# Mutating an antibody Fv against a phosphate ABC transporter substrate-binding protein

The target is a phosphate ABC transporter substrate-binding protein from Pseudomonadota, possibly a single domain of it.

Target sequence: MPVRRLLLLCLISWLLVQPAAEVRAELVVVVNARCGVAAMTRNEVVNLFFGRTRQFFNGVEAQPVDMLDSHPDRARFYNALLGKDLSEINAYWSRQVFSGRMQPPTKLGSPEEVLKWVVSHPGGIGFVELSKADARVRVVYELAP

Starting heavy and light chains, each numbered sequentially: VH: QVQLVQSGAEVKKPGSSVKVSCKASGGTLSKLRISWVRQAPGQGLEWMGWIKVISGSTNYAQKFQGRVIITADESSNTAYMELNSLKSEDTAVYYCAKIHIYLGDDPDDPLFPYLDIWGQGTMVTVSS VL: DIVLTQTPLSLPVSLGDQASISCRSSQSLLDSGGGNVLHWYLQKPGQSPKLLIYKISNRASGVPDRFSGSGSGTDFTLKISRVEAEDLGVYFCSQTDDDDITTFGAGTKLELK

Modelled complex:
């Protein structure tokens, strides 16, 4: 086989073996793997993150965590969850704080901090990109990409 | 307040496609979730699908899966619904509508979605 | 999948009559996680639908108090205490679920006798 034809066949094989584009799930809601919750609805997720309920459906006390405003996952999460921007989210919390009703969740700076927090708290719940979730947490809600 | 303005009426032949536009005015499309609903003459309302504009994520009713494509163009502030392989049964007025998710401050208020703002509708007639 | 069954499909009235429209859900809306509640839309002749009643009994902005909604579980009712000419059109019950999937009843045409 001439070297030119062999090189052409190698190039064709390379073009035909394209890696499939990785499907990226945008964000997922994760809980402590031991909390006994396998899945959540959008409304259950919203109610916990907005302090409207304090417990998972199974009665375990929930301990939600948020992201810093500077981390792009925060804006993506609330837009994907509710179609709301951060100014609307921050206004909601300002009204809750002003009325003395409740305080917003603790904000963390990275997905690694969120995962550590969720793992260390029995009712821990946070959000990370699907690619960063591992066996220490359980995915209970997927936000579409 | 956002308004949704749709493209004009269209007449199509069976087997062709139609692409209806839905332009947001008085607000930014990129924050919106847009639902598409149709109404055959003298009949009720039928949900076709939705798009979350910021991500391009879609969900289609089973009846339209494989024939409908819902898209958005943030630069033109416009959402689109394309329906392929048209049949005479597809003759209808096609509406876009904004999905609003009500979240009240009172924890005792339920959290719920509904269609709060509707476009004016686009008549699509499919005839040989 | 939730099915909404409206009755009647046509409701002829005289102006000033009381009107009543029923909507029945194939599943309880009280038990669907708080997000599946019933709404009513009015479509006047030649117009797009507009929200009339949200969350069973709450009137949308600008809706007169002659409109009232009630019900729970699977059975819901829209009442008009005194029908006016501007109330004529097609009334749809509807719900949108946690996945933003929207279901409509078949509609009730309120029309003059």
């Amino acid at each position: 086989m001439p070297v030119r034809r062999l090189l052409l066949l190698c190039l064709i094989s390379w073009l035909l073996v394209q890696p499939a584009a990785e499907v990226r799930a945008e964000l997922v809601v994760v809980v402590n793997a031991r909390c006994g919750v396998a899945a959540m609805t959008r409304n259950e997720v919203v109610n916990l993150f907005f302090g409207r309920t304090r417990q998972f459906f199974n009665g375990v006390e929930a301990q939600p965590v948020d992201m810093l405003d500077s981390h792009p996952d925060r804006a993506r999460f609330y837009n994907a969850l509710l179609g709301k921007d951060l100014s609307e989210i921050n206004a909601y919390w300002s009204r809750q704080v002003f009325s003395g009703r409740m305080q917003p969740p603790t904000k963390l700076g990275s997905p690694e901090e969120v995962l550590k927090w969720v793992v260390s708290h029995p009712g821990g719940i946070g959000f990370v990109e699907l690619s960063k979730a591992d066996a220490r947490v359980r995915v209970v809600y997927e936000l579409a990409p | 307040q956002v308004q949704l303005v749709q493209s004009g009426a269209e007449v199509k032949k069976p087997g062709s496609s139609v692409k209806v536009s839905c332009k947001a005015s008085g607000g930014t499309l990129s924050k919106l979730r847009i639902s598409w609903v149709r109404q055959a003459p003298g009949q009720g309302l039928e949900w076709m699908g939705w798009i979350k504009v910021i991500s391009g994520s879609t969900n289609y009713a089973q009846k339209f899966q494989g024939r409908v494509i819902i898209t958005a163009d943030e630069s033109s502030n416009t959402a689109y619904m394309e329906l392929n392989s048209l049949k005479s049964e597809d003759t209808a007025v096609y509406y876009c509508a904004k999905i609003h998710i009500y979240l009240g401050d009172d924890p005792d208020d339920p959290l719920f979605p509904y269609l709060d703002i509707w476009g004016q509708g686009t008549m699509v007639t499919v005839s040989s | 999948d939730i099915v909404l069954t409206q009755t009647p499909l046509s409701l002829p009235v005289s102006l000033g009559d009381q009107a009543s429209i029923s909507c029945r859900s194939s599943q309880s809306l009280l038990d669907s996680g708080g997000g599946n509640v019933l709404h009513w839309y009015l479509q006047k002749p030649g117009q797009s639908p507009k929200l009339l009643i949200y969350k069973i009994s709450n009137r949308a902005s600008g809706v007169p108090d002659r409109f009232s909604g009630s019900g729970s579980g699977t059975d819901f009712t829209l009442k008009i205490s005194r029908v006016e000419a501007e109330d004529l059109g097609v009334y749809f019950c509807s719900q949108t679920d946690d996945d933003d999937i929207t279901t409509f009843g078949a509609g009730t045409k309120l029309e003059l006798k």

None of these antibodies has been made or assayed, so every structure and binding effect is a computed prediction.

Round 1. The mutations are light Gly33→Asn in CDR-L1 and light Asp100→Pro in CDR-L3. The glycine grazes target Asn43, and the aspartate forms a salt bridge with target Arg42. Under these mutations, predicted binding is much worse, and the starting design remains the parent sequence. Asn33 still only grazes Asn43, while Pro100 makes no lasting contact. The lost charge pair is a likely cause.

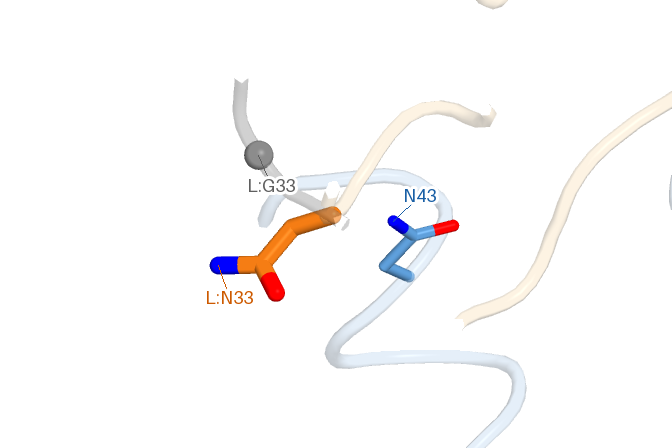
Light Gly33→Asn near target Asn43, with the old binder laid onto the new pose, the old side chain gray, the new orange and the target blue. Here and below, any dashes link polar atoms that lie close in one sampled model; the text counts only contacts that most of the models share.

Round 2. Heavy Gly104→Leu and Pro113→Leu both fall in CDR-H3. The glycine backbone hydrogen-bonds to target Arg52, and the proline brushes target Arg42. The variant shows a large loss of predicted affinity and is dropped. It cannot be placed reliably on the target. Glycine and proline both shape a backbone, so either replacement may distort the loop.

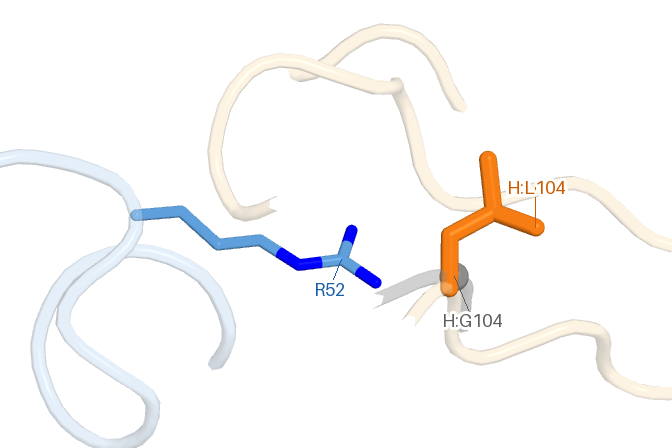
Heavy Gly104→Leu with target Arg52.

Round 3. Heavy Lys31→Asn and Arg33→Asn alter CDR-H1. Lys31 pairs with target Asp85. Arg33 hydrogen-bonds to the target backbone at Asn79, Ala80 and Leu81 and rests against Leu82, though it lies near the like charge of Arg42. The pair likely makes a far looser binder than the parent sequence and is not kept. Both asparagines only skim the target, probably too short to replace the lost bonds.

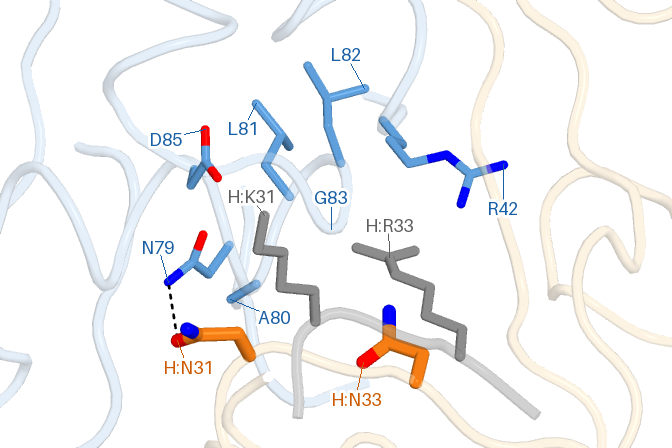
Heavy Arg33→Asn and Lys31→Asn with target Arg42, Asn79 to Gly83 and Asp85.

Round 4. In CDR-H2, the mutations are heavy Ile54→Val and Ser55→Leu. Ile54 lies against target Asn79, and Ser55 hydrogen-bonds to the backbone of target Pro145. In this variant, modelled recognition of the target improves, and it becomes the parent sequence. Val54 touches target Asn79 and Ala80. Leu55 settles against target Ala80, Leu143 and Ala144, and its backbone bonds to Arg24. Covering this nonpolar patch plausibly helps, although the two mutations cannot be credited separately.

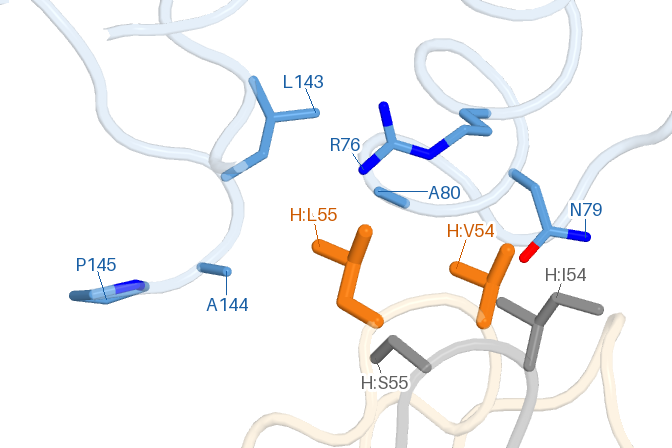
Heavy Ser55→Leu and Ile54→Val with target Arg76, Asn79, Ala80 and Leu143 to Pro145.

Round 5. Heavy Arg33→Lys accompanies heavy Leu55→Ser. The arginine bonds to the backbone of target Ala80, and the leucine covers the patch around Leu143. With these mutations, computed binding is worse, so the parent sequence stands. Lys33 finds no stable partner, Ser55 just reaches target Pro145, and heavy Val54 loses its packing. Positive charge alone seems not to reproduce arginine's hydrogen bonding, though the loss may also come from position 55.

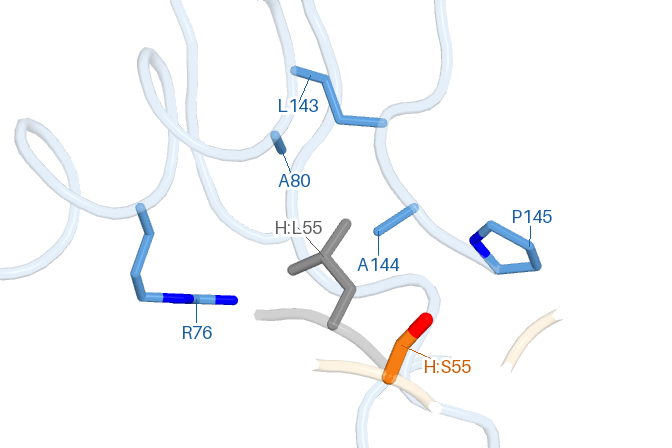
Heavy Leu55→Ser with target Arg76, Ala80 and Leu143 to Pro145.

Round 6. The mutations are heavy Lys52→Arg in CDR-H2 and heavy Gly104→Gln. The lysine bonds to the backbone of target Leu143, and the glycine to target Arg52. Predicted affinity falls sharply, and both are discarded. No dependable model of the complex emerges, so contacts cannot explain the result, but replacement of Gly104 is shared with round 2.

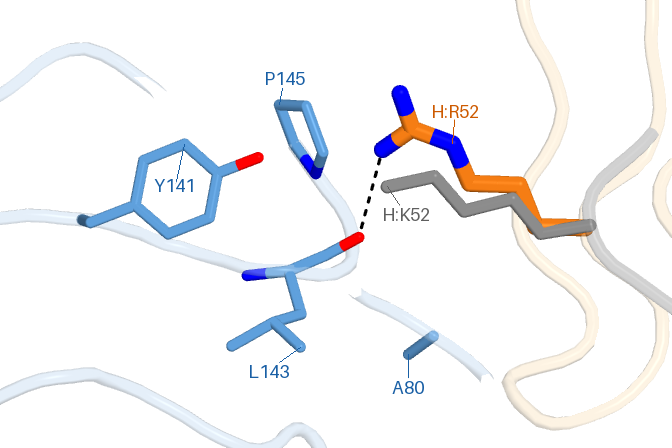
Heavy Lys52→Arg with target Ala80, Tyr141, Leu143 and Pro145.

Round 7. Heavy Arg33→Glu is combined with heavy Asp105→Glu in CDR-H3. Arg33 bonds to the target Ala80 backbone near Arg42, while Asp105 forms a salt bridge with target Arg95 and a backbone bond to Arg101. The result is likely a much looser binder, and the parent sequence is retained. The binding mode is uncertain. Glutamate cannot donate arginine's hydrogen bonds, and a longer acid at 105 may fit less well.

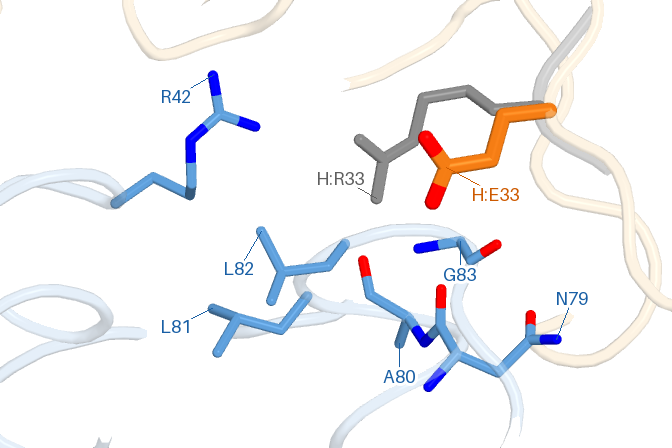
Heavy Arg33→Glu, laid onto the earlier design's pose, with target Arg42 and Asn79 to Gly83.

Round 8. Heavy Leu111→Lys in CDR-H3 is paired with light Asp98→Pro in CDR-L3. The leucine nestles against target Asn43 and Val46, and the aspartate hydrogen-bonds to target Thr41 and Asn43. Predicted recognition is far poorer than in the parent sequence, which is kept. The model settles on no trustworthy orientation. Lysine would bring positive charge near target Arg42, and proline cannot make aspartate's side-chain bonds, so either could be responsible.

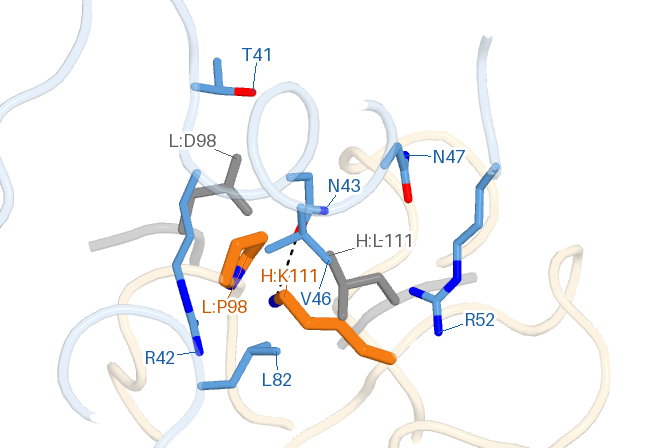
Heavy Leu111→Lys and light Asp98→Pro with target Thr41 to Asn43, Val46, Asn47, Arg52 and Leu82.

Round 9. The mutations are heavy Ser57→Thr in CDR-H2 and Pro110→Leu in CDR-H3. Ser57 sits against target Ala144, and Pro110 lightly touches target Arg52. Under this pair, binding is expected to be worse, and neither is carried forward. Thr57 shifts to target Pro145, while Leu110 stays marginal. These small contact changes do not explain the loss.

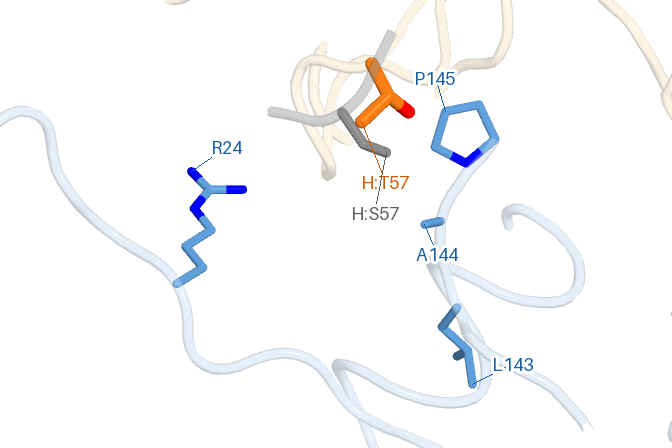
Heavy Ser57→Thr with target Arg24 and Leu143 to Pro145.

Round 10. Heavy His100→Tyr in CDR-H3 comes with light Gly33→Arg. The histidine grazes target Lys84, and the glycine backbone bonds to target Asn43. The variant gains predicted affinity and becomes the parent sequence. Tyr100 remains peripheral. Light Arg33 keeps the backbone bond, lies along target Thr41 and forms a salt bridge with Glu44. That charge pair is the likeliest explanation, though the tyrosine may contribute.

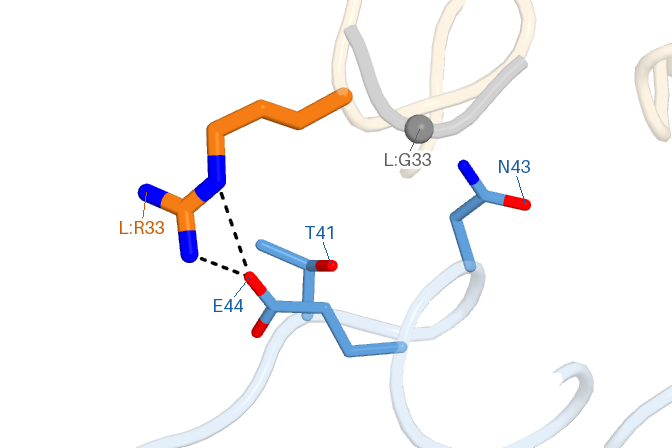
Light Gly33→Arg with target Thr41, Asn43 and Glu44.

Round 11. The mutations are heavy Arg33→His and Pro113→Ser. The arginine bonds to the target backbone at Ala80 and Leu81 and touches Gly83, still close to Arg42, which the proline brushes. Together they likely make a tighter binder, and both enter the parent sequence. His33 bonds to the target Asn79 backbone and fits against Ala80 and Gly83, while Ser113 has no persistent contact. Heavy Leu55 extends to target Leu27 and Arg76, although heavy Lys31 loses its salt bridge. Histidine may preserve backbone recognition with less repulsion from Arg42, but heavy Lys52 now approaches that charge.

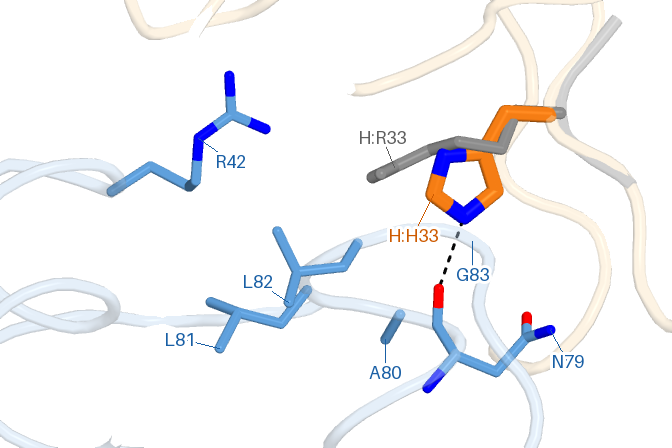
Heavy Arg33→His with target Arg42 and Asn79 to Gly83.

Round 12. Heavy His33→Glu is paired with heavy Leu55→Ser. The histidine holds the target Asn79 backbone, and the leucine touches target Leu27, Arg76, Ala80, Leu143 and Ala144. Modelled recognition is much poorer, and the parent sequence is unchanged. Glu33 has no steady partner and Ser55 only skims the patch. Two neighboring contact sites appear to weaken together, despite a restored salt bridge from heavy Lys31 to target Asp85.

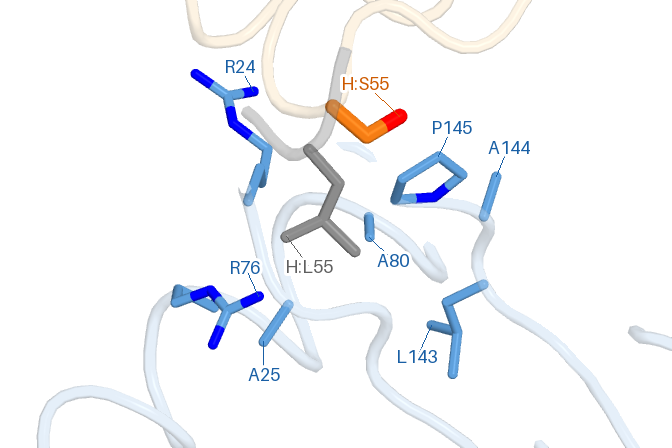
Heavy Leu55→Ser with target Arg24, Ala25, Arg76, Ala80 and Leu143 to Pro145.

Round 13. The mutations are heavy Val54→Ile and Leu55→Asp. Val54 lies against target Arg76, Asn79 and Ala80, beside the patch Leu55 covers. Under these mutations, predicted binding is about the same, and the parent sequence stays. Ile54 keeps valine's contacts, but Asp55 hardly meets the target. Heavy Lys31 regains target Asp85, and heavy Lys52 leaves Arg42 for Ala80, which may compensate. Leucine thus seems dispensable here, casting more suspicion on position 33 in rounds 5 and 12.

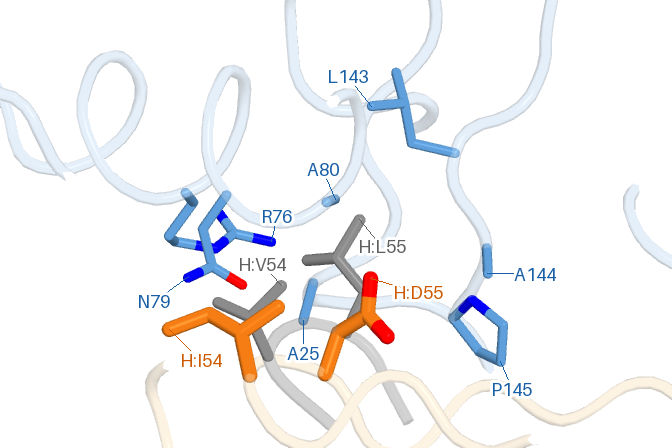
Heavy Leu55→Asp and Val54→Ile with target Ala25, Arg76, Asn79, Ala80 and Leu143 to Pro145.

Round 14. Heavy His33→Asp accompanies light Arg33→Gly. The histidine bonds to the target Asn79 backbone, and the arginine pairs with target Glu44. Computed affinity drops steeply, and the variant is set aside. Both replacements make only glancing contact. Aspartate is poorly suited to bonding a backbone carbonyl and glycine cannot form a salt bridge, so both may contribute.

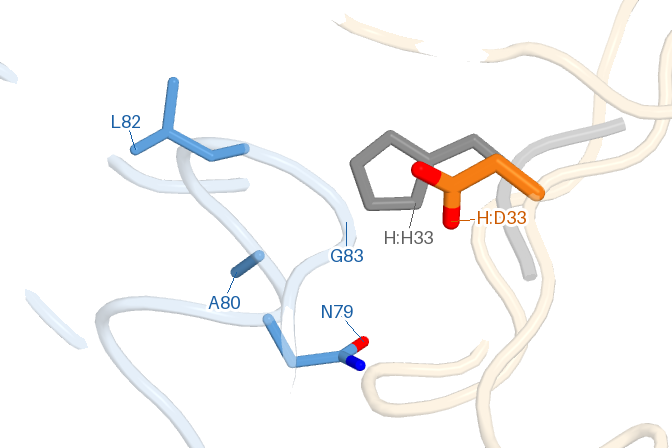
Heavy His33→Asp with target Asn79, Ala80, Leu82 and Gly83.

Round 15. Heavy Val54→Ile is combined with light Asp97→Glu in CDR-L3. The valine touches target Arg76, Asn79 and Ala80, and the aspartate grazes target Arg42. The variant is likely neither tighter nor looser, so the parent sequence is retained. Ile54 preserves the packing and adds a backbone bond to target Arg24, while Glu97 makes no lasting contact. Both sites seem to tolerate conservative changes.

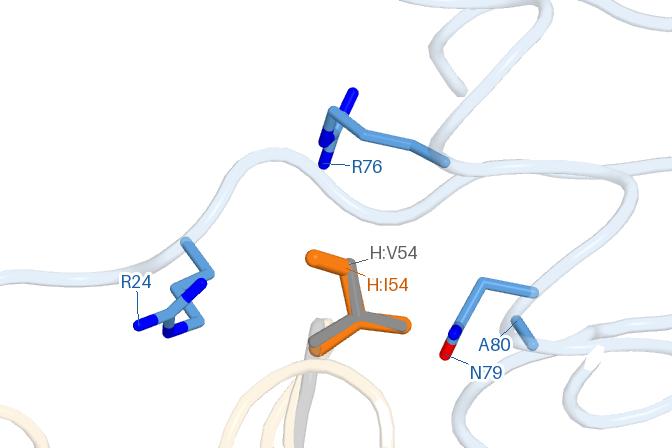
Heavy Val54→Ile with target Arg24, Arg76, Asn79 and Ala80.

Round 16. The mutations are heavy Gly104→Lys and Leu111→Asp. The glycine backbone bonds to target Arg52, and the leucine rests on target Arg42, Asn43 and Val46. Predicted recognition is poorer than in the parent sequence, and neither is kept. Lys104 retains the backbone bond and Asp111 forms a salt bridge with Arg52, but heavy Leu103, Asp106 and Asp109 all lose their hold on that arginine. One charge pair apparently cannot repay the lost packing and loop contacts.

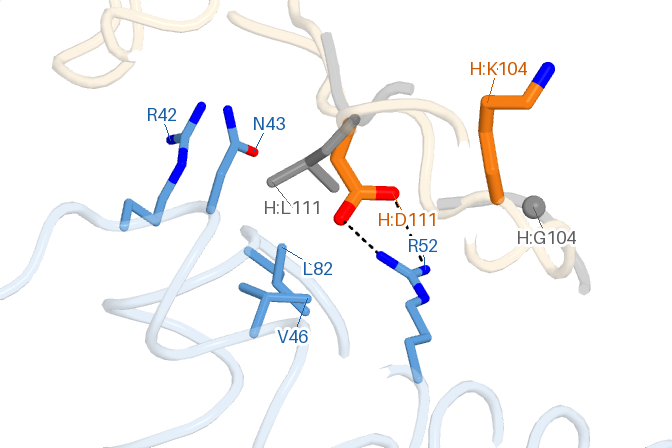
Heavy Leu111→Asp and Gly104→Lys with target Arg42, Asn43, Val46, Arg52 and Leu82.

The best design is that of round 11, carrying heavy Arg33→His, Ile54→Val, Ser55→Leu, His100→Tyr and Pro113→Ser, plus light Gly33→Arg. It is predicted to bind far better than the starting design, with a confidently modelled interface.

Final sequence: VH: QVQLVQSGAEVKKPGSSVKVSCKASGGTLSKLHISWVRQAPGQGLEWMGWIKVVLGSTNYAQKFQGRVIITADESSNTAYMELNSLKSEDTAVYYCAKIYIYLGDDPDDPLFSYLDIWGQGTMVTVSS VL: DIVLTQTPLSLPVSLGDQASISCRSSQSLLDSRGGNVLHWYLQKPGQSPKLLIYKISNRASGVPDRFSGSGSGTDFTLKISRVEAEDLGVYFCSQTDDDDITTFGAGTKLELK

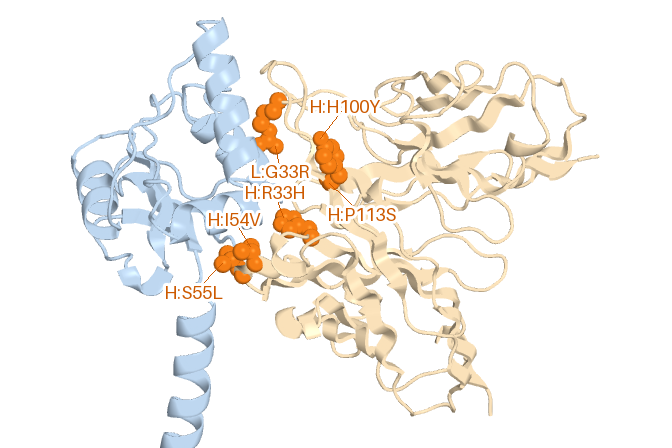
The final complex, with the target pale blue, the binder pale orange and side chains that differ from the start as orange spheres.

The predictions favor a CDR-H3 that surrounds target Arg52 with backbone hydrogen bonds from heavy Gly104, Asp106 and Asp109. Heavy Leu103 and Leu111 supply nonpolar contact at target Phe50 and Val46. Exposed target charges are met by their opposites: heavy Asp105 for Arg95, light Asp98 and Asp100 for Arg42, and light Arg33 for Glu44.

At the target helix around Asn79 and Ala80, the predictions favor histidine at heavy 33, bonding to the backbone without a full positive charge, and valine or isoleucine at heavy 54. Leucine at heavy 55 covers the patch around target Leu143, although aspartate is tolerated alongside Ile54.

The predictions disfavor replacing heavy Gly104, charging heavy 111, putting proline in place of light Asp98 or Asp100, and using acids, asparagine or lysine at heavy 33. Because every mutation was tried with a partner, the evidence is firmest where the same pattern recurs, at heavy 33 and 104.